# Designing a minibinder for a TlpA family reductase

The target is a TlpA family protein disulfide reductase from a Chitinophagaceae bacterium.

Target sequence: MGNPVSLADFKGKYVLLDFWASWCVPCRAENPNIVKAFRTYKDKGFTVLGVALERPDDKQLWMDAIHKDQLTWTQVSDFKFWNNDVAKLYGIAAVPQNFLIDPNGKIIEKNIKGEELEKMLTELFVN

Starting binder: MSADDAIELLERMAENGGSAEDYRLAAAVLLMFAENTDDPEDRRKLFRASREQLRKAEEVERQ

Co-folded model of the target and the binder:
């Protein structure tokens, strides 16, 4: 079952920082690809951090989306949508958006999805 | 995972990038962790870490 807050161990891992929302149709369409990647590589040094940009009244929709889409990795939301915290601090204008972070904290890829995500992770973990 | 682990990851991410934008990304995610953490000591650590990343972003912009 989806867990709104589950602080995972990021140390020594590649982390996909995934900005999404339950109301975001293209985000929901990408979620199965991320689930496949997580299930394939979670025991090999890969994890995901989901950061959801939800409206104040959307907590149940967020939890339902996590459950339905099987997003079993660490999920956080402030339920303030774009109005002050995440959008203002970083200038994130749209979802989906993601950042692939290596074990040393370096962003090595931005906005990678679908087949390109699979190819990148294969290169990182199969080679 | 502890608050310390999240802080270490995000501070290293921002420092490796070095731009104000990188520090602001770290600050935003740390704030999200703080707002999703129930332990009062961990919340204070995460809020403080978020504000420190914002201070570093301002420092970089003044250069």
């Amino acid at each position: 079952m989806g867990n709104p807050v589950s602080l995972a161990d990021f140390k020594g891992k590649y982390v996909l920082l995934d900005f999404w929302a339950s109301w975001c149709v293209p985000c929901r369409a990408e979620n199965p690809n991320i689930v496949k990647a997580f299930r394939t590589y979670k025991d090999k040094g890969f994890t995901v951090l989901g950061v959801a940009l939800e409206r104040p009244d959307d907590k149940q929709l967020w939890m339902d989306a996590i459950h339905k889409d099987q997003l079993t990795w660490t999920q956080v939301s402030d339920f303030k949508f774009w109005n002050n915290d995440v959008a203002k601090l970083y200038g994130i204008a749209a979802v989906p958006q993601n950042f692939l972070i290596d074990p040393n904290g370096k962003i090595i890829e931005k906005n990678i999805k679908g087949e390109e995500l699979e190819k990148m992770l294969t290169e990182l973990f199969v080679n | 995972m502890s608050a310390d682990d999240a802080i270490e990851l995000l501070e290293r991410m921002a420092e490796n990038g070095g731009s104000a934008e990188d520090y602001r990304l770290a600050a935003a995610v740390l704030l999200m962790f703080a707002e999703n953490t129930d332990d009062p000591e961990d919340r204070r650590k995460l809020f403080r870490a978020s504000r420190e990343q914002l201070r570093k972003a301002e420092e970089v912009e003044r250069q």

Every structure and binding verdict here comes from computation rather than experiment.

## Along helix 1

Problem: The template, meaning the best design so far, is initially the starting binder, which has no reliable modelled placement on the target. Would making the helix 1 replacement N16G improve its predicted binding?

Solution: No, a setback. The placement stays uncertain, so contacts cannot explain the result. Glycine's flexibility may weaken the end of the helix.

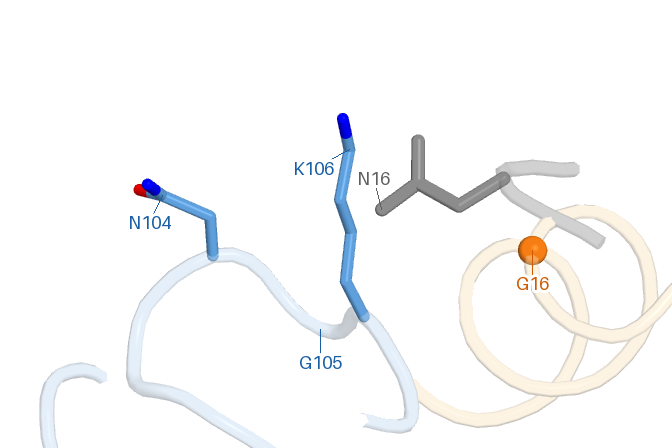
N16G near target N104, G105 and K106, with the old side chain gray, the new one orange and target residues blue. Each close-up shows one of several predicted models, with close polar atoms joined by dashes; only those that persist from model to model count as bonds in the text.

Problem: R12T in helix 1 comes with L25F in helix 2; neither original residue has dependable contacts. Does the pair do anything to predicted binding?

Solution: Yes, it weakens it. The binder still finds no convincing position, and neither replacement can be blamed individually.

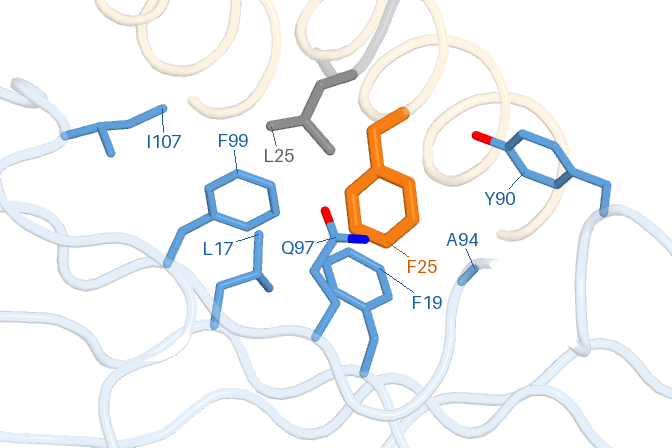
L25F near target L17, F19, Y90 and F99.

Problem: R12E and M13F alter neighbors in helix 1, again without known contacts. Sort the pair by predicted effect: stronger binder, weaker binder, or no change.

Solution: Weaker binder. With no trustworthy complex, the charge reversal and the added ring cannot be judged separately.

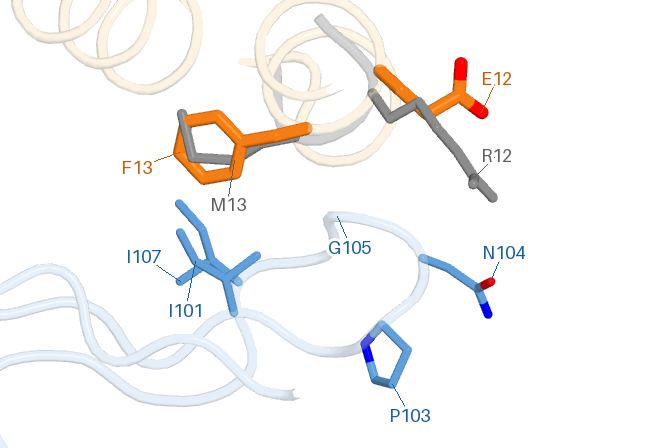
R12E and M13F near target I101, N104, G105 and I107.

Problem: D5S removes a negative charge early in helix 1, where no partner is established. Would swapping the template for this design improve predicted binding?

Solution: Yes, an improvement. A credible complex appears, with binder S5 hydrogen bonding to the backbone of target F10. A small, neutral hydroxyl probably suits this spot better than a carboxylate, particularly with target D9 nearby. D5S enters the template.

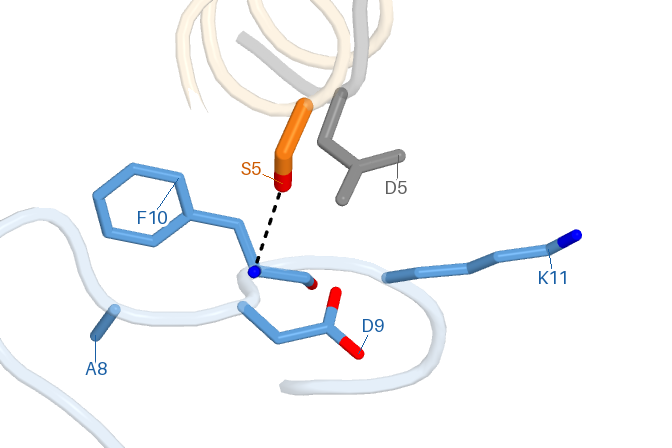
D5S beside target D9, F10 and K11.

Problem: Binder M13, in helix 1, rests against target I101 and I107. Does M13Q affect predicted binding at all?

Solution: Yes, it weakens it greatly. The model can no longer place the binder reliably. Glutamine is about as long as methionine, so the likely cost is putting a polar amide against two oily side chains.

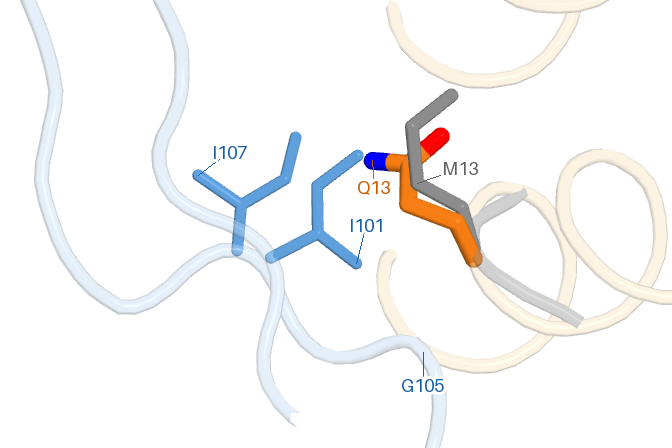
M13Q laid onto the earlier design's pose, near target I101 and I107.

## The helix 2 face and the amino terminus

Problem: Binder M32, in helix 2, nestles among target V51, L53, V76, D78 and Y90. Where does M32F fall in the predictions: stronger, weaker, or unchanged?

Solution: A much weaker binder, with no dependable placement. Both residues are hydrophobic, so shape probably matters: methionine can bend into a space that a rigid ring may not fit.

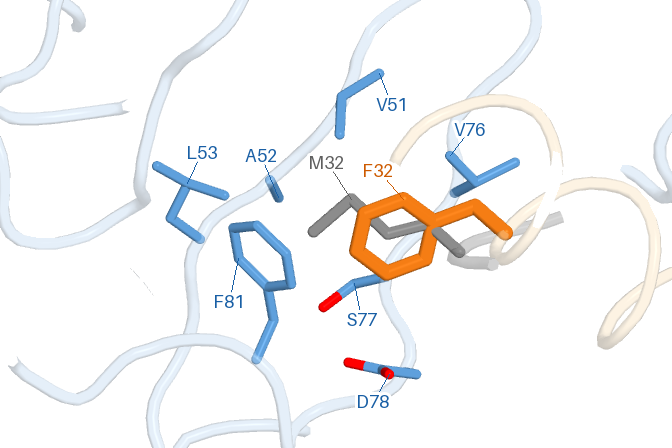
M32F among target V51, L53, V76 and D78.

Problem: Binder S2, in the opening loop, only grazes target L7 and A8. Would S2I give a better predicted binder than the template?

Solution: No, it is a lateral change. I2 merely brushes target P4 and L7, apparently too exposed to gain from being hydrophobic. Helix 2 trades some contacts around target Y90 and F19 without net benefit. The template keeps S2.

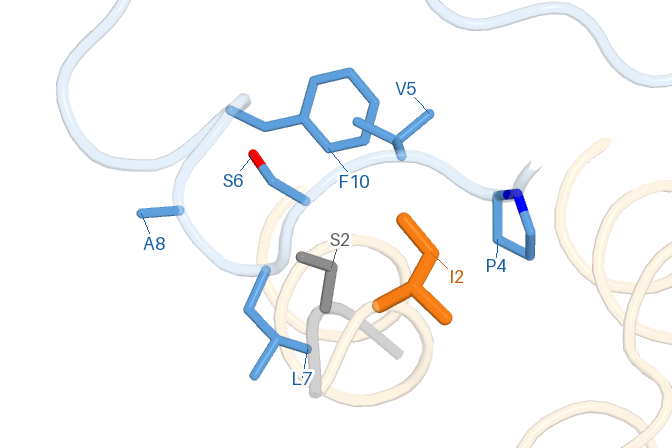
S2I near target P4, L7 and A8.

Problem: Binder L9, in helix 1, lies against target F10, V15 and I101. Does L9V do anything to modelled binding?

Solution: Yes, it weakens it, and the binder's position becomes uncertain. Valine is probably too short to bridge those three residues, and it is less suited to a helix.

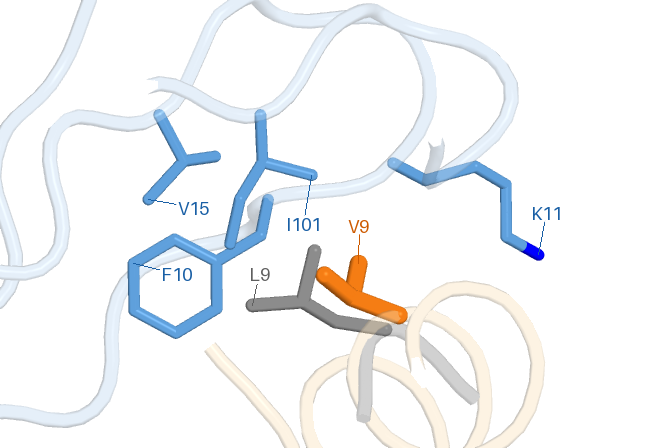
L9V facing target F10, V15 and I101.

Problem: Binder A28, in helix 2, contacts target Y90. Sort A28L by prediction: stronger binder, weaker binder, or no change.

Solution: Stronger binder. L28 keeps target Y90 and also reaches F19, apparently filling space between aromatic residues that alanine leaves empty. A28L joins D5S in the template.

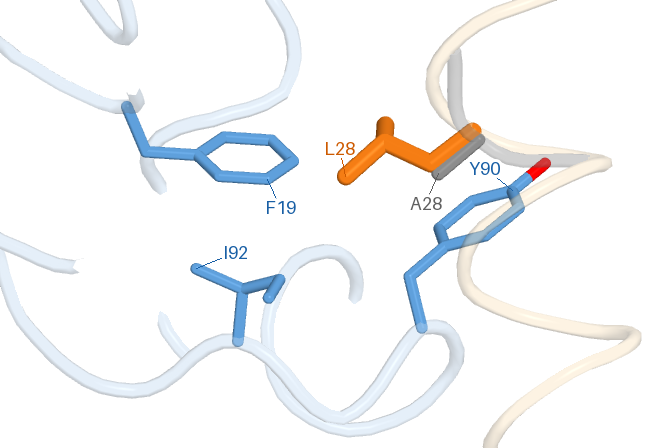
A28L beside target F19, Y90 and I92.

Problem: Binder A6, in helix 1, makes slight contact with target F10. Would adopting A6I improve predicted binding?

Solution: No, it comes out about even. I6 sits more firmly on target F10 and binder E35 settles against target D78, but binder N16 and V29 lose target G105 and F19, respectively. The gains and losses may cancel, and the template stands.

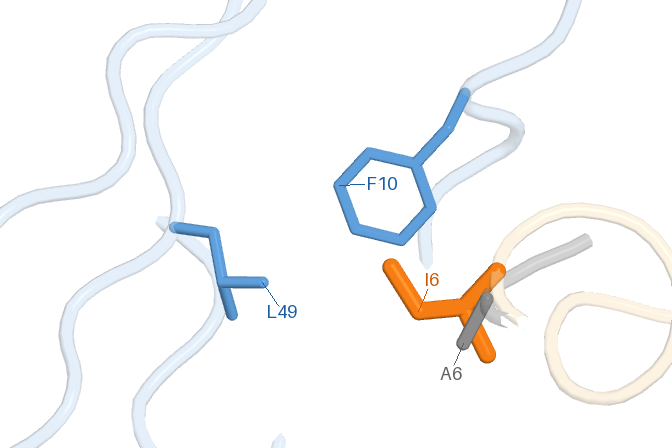
A6I near target F10 and L49.

## The polar edges

Problem: Binder E35, late in helix 2, sits close to another negative charge, target D78. Does E35R change predicted binding?

Solution: Yes, it weakens it sharply. R35 does lie against target D78 and form a salt bridge, so these contacts do not explain the loss. An attractive charge pair is no guarantee of a better design, and the template keeps E35.

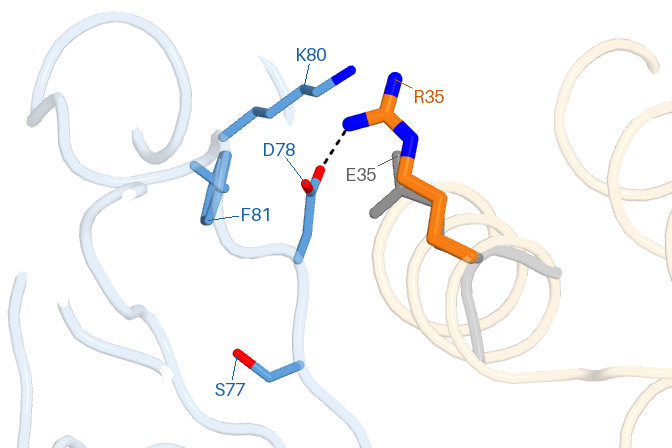
E35R near target D78 and K80.

Problem: Binder R12, in helix 1, lightly touches target N104 and G105. Is R12E, on its own, predicted to be stronger, weaker, or no different?

Solution: A far weaker binder, which the model cannot position with confidence. Such light contacts hardly account for this. Arginine's charge or reach may matter more than they suggest.

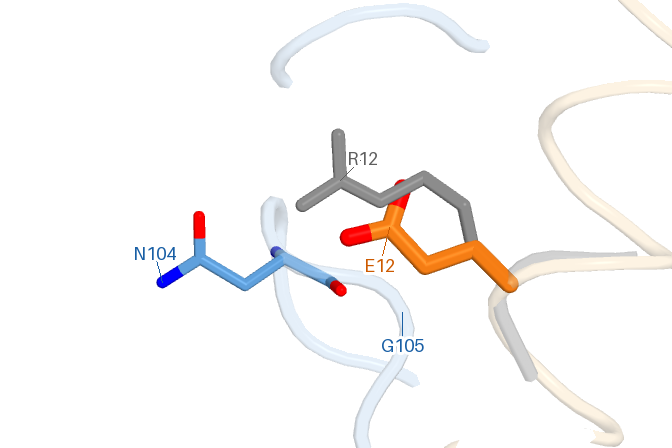
R12E laid onto the earlier design's pose, beside target N104 and G105.

Problem: This design combines E35R with N36S. Binder E35 is near target D78, while its helix 2 neighbor N36 contacts target V76 and hydrogen bonds to the S77 backbone. Would the pair improve on the template's predicted binding?

Solution: Yes, an improvement. R35 again forms the salt bridge with target D78. S36 preserves both asparagine contacts and adds a backbone hydrogen bond with target N3, although binder M32 loses target V76.

Since E35R alone fares badly on the same template, N36S makes the difference when arginine is present, perhaps by giving the helix end room to settle. Serine's effect alone is untested. Both replacements are carried forward.

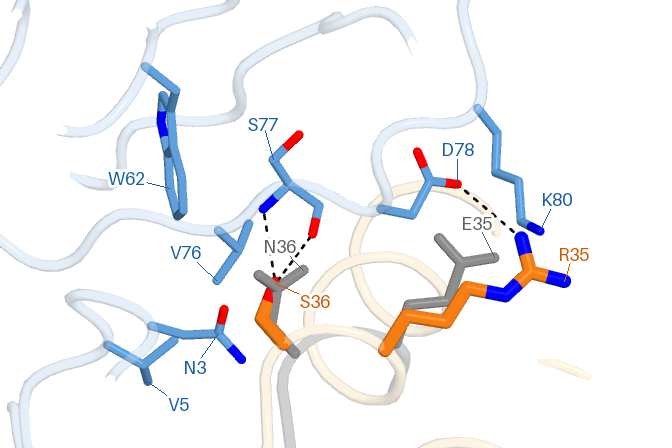
E35R and N36S near target N3, V76, S77 and D78.

## The hydrophobic face and its rim

Problem: Binder M13 contacts target I101 and I107, while binder F33, in helix 2, spans target F10, L49, T74 and V76. Does combining M13F with F33L affect predicted binding?

Solution: Yes, it weakens it greatly. F13 adds target F99, but L33 retains only V76. Binder M32 trades target L53 for V76, and binder R35 and S36 also lose packing. Removing the broad ring at position 33 is a plausible cause, though M13F may contribute.

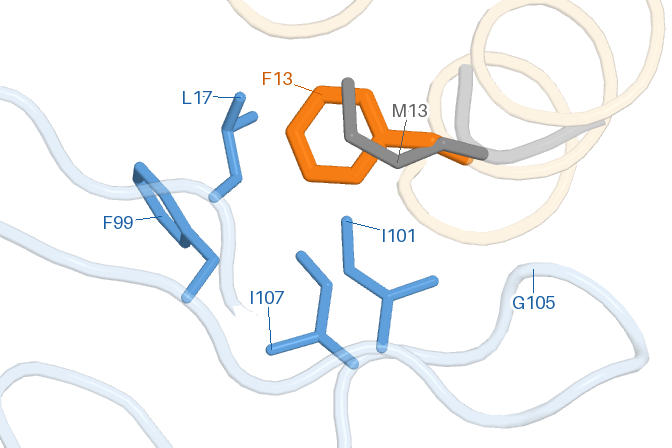
M13F near target F99, I101 and I107.

Problem: Binder R24, in helix 2, leans on target L89 and Y90. Which predicted bin suits R24H: stronger, weaker, or no change?

Solution: No change. H24 only skims those residues, while binder R35 gains target K80 and binder N16 loses target G105. Close packing at this rim position seems dispensable. The template keeps R24.

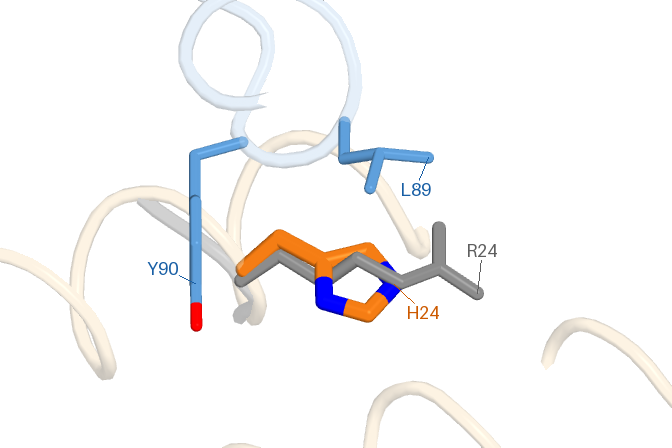
R24H beside target L89 and Y90.

Problem: In helix 1, binder A6 now rests on target F10, and binder L9 on target F10, V15 and I101. Would A6R with L9M make a better predicted binder?

Solution: No, a large setback. R6 scarcely reaches target F10, and M9 keeps only that residue. Despite some new contacts elsewhere, the binder loses its S5 hydrogen bond and its packing from V29 to target F19 and M32 to target L53. As with L9V, losing leucine's fit may be responsible, but arginine beside a hydrophobic patch could also hurt.

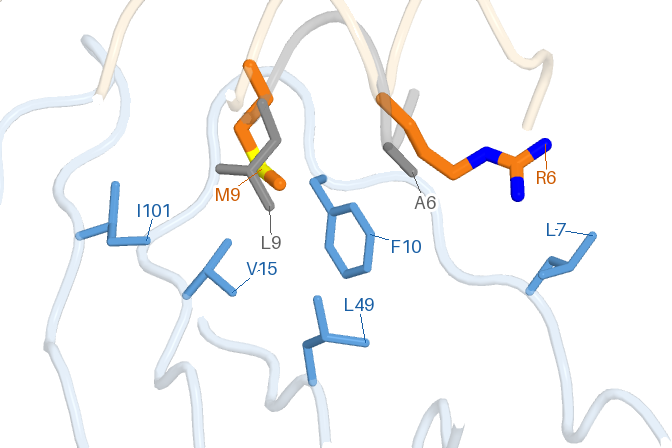
A6R and L9M near target F10, V15 and I101.

Problem: Binder E8, in helix 1, grazes target K11, and binder L28 now sits against target W82 and Y90. Do E8R and L28V together alter predicted binding?

Solution: Yes, they weaken it severely. The binder shifts, leaving R8 without a consistent partner and V28 against target L7. Binder L9, L25 and V29 lose target I101, I92 and F19, respectively. Shortening residue 28 probably loosens an anchor, although the charge reversal cannot be excluded.

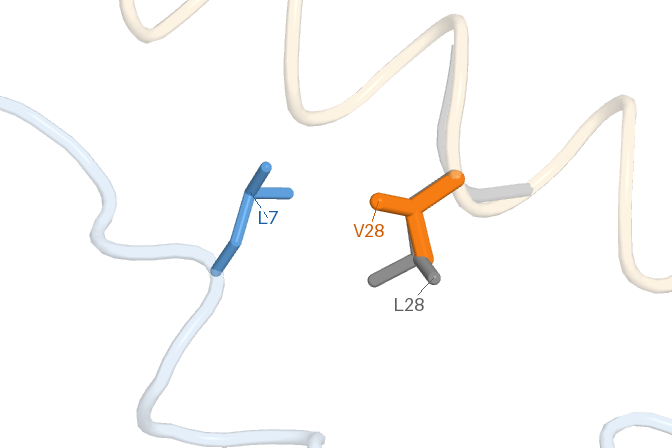
L28V near target L7, with the old binder laid onto the new pose.

Problem: Binder M1, at the tip of the opening loop, has no lasting target contact, while binder A6 rests on target F10. Sort M1V with A6I by prediction: stronger binder, weaker binder, or no change.

Solution: Stronger binder. V1 tucks against target D9, F10 and T74, while I6 only brushes F10. Binder R35 gains target K80, though the S5 hydrogen bond disappears and binder F33 and S36 lose target F10 and V76, respectively. A6I was neutral on an earlier template, which points toward V1, but M1V is never tested alone. Both enter the template.

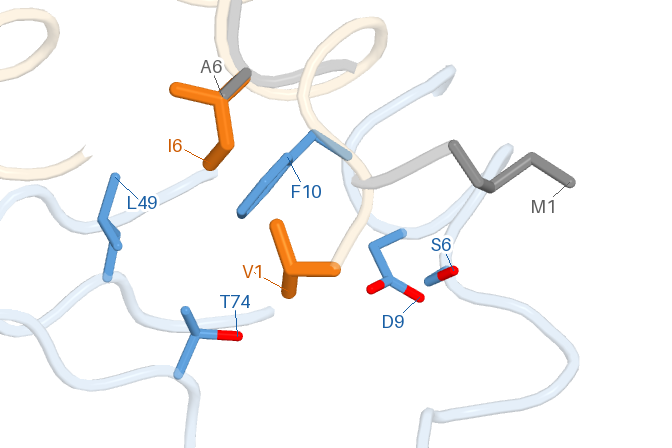
M1V and A6I near target D9, F10 and T74, with the old binder laid onto the new pose.

Problem: Binder E21, early in helix 2, just reaches target Y90. Would swapping the template for the E21F design improve predicted binding?

Solution: No, a setback. F21 meets target G91 and F99, binder L28 gains target I92, and the S5 hydrogen bond returns. However, binder V1 trades target F10 and T74 for L7, and binder L9 loses target I101. The ring may pull the binder away from more valuable contacts, so E21 stays.

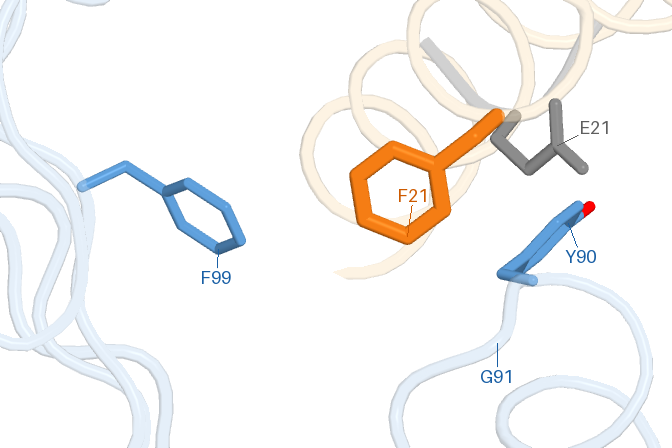
E21F near target Y90, G91 and F99.

## What this target wants from a binder

The best design carries M1V, D5S, A6I, A28L, E35R and N36S. It has a confidently modelled interface and is predicted to bind far better than the start.

Final binder: VSADSIIELLERMAENGGSAEDYRLAALVLLMFARSTDDPEDRRKLFRASREQLRKAEEVERQ

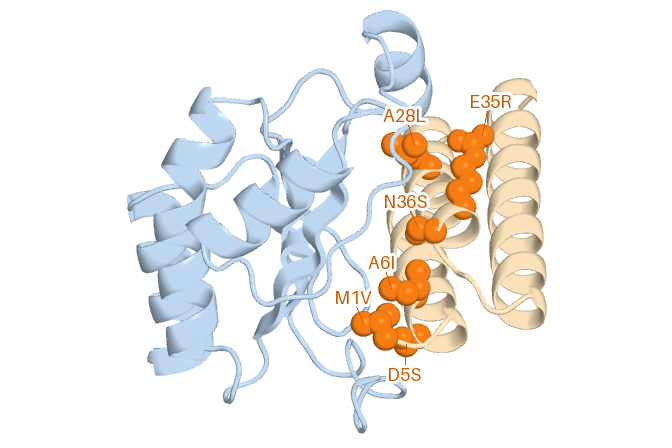
The whole final complex, with the target pale blue, the binder pale orange and side chains that differ from the start as orange spheres.

The predictions favor closely fitted hydrophobic side chains on two helices. In helix 1, binder L9 covers target F10, V15 and I101, and M13 covers target I101 and I107. In helix 2, binder L25 and V29 share target F19, L28 meets target W82 and Y90, flexible M32 fits against target V51 and L53, and aromatic F33 spans target L49, T74 and V76.

At the edges, the predictions favor serine over aspartate at binder position 5, and probably a compact hydrophobic residue at position 1. Binder R12 and N16 hydrogen bond to the backbone of target N104 and appear worth keeping. Binder R35 pairs with target D78, but improves the design only alongside S36. Positions 2, 6 and 24 tolerate some variation.

The predictions argue against a shorter side chain at binder position 9, a polar one at 13, an acidic one at 12, and phenylalanine at 21 or 32. Paired replacements also caution against shrinking 28 or 33. A new contact is worth judging by what happens to the rest of the interface.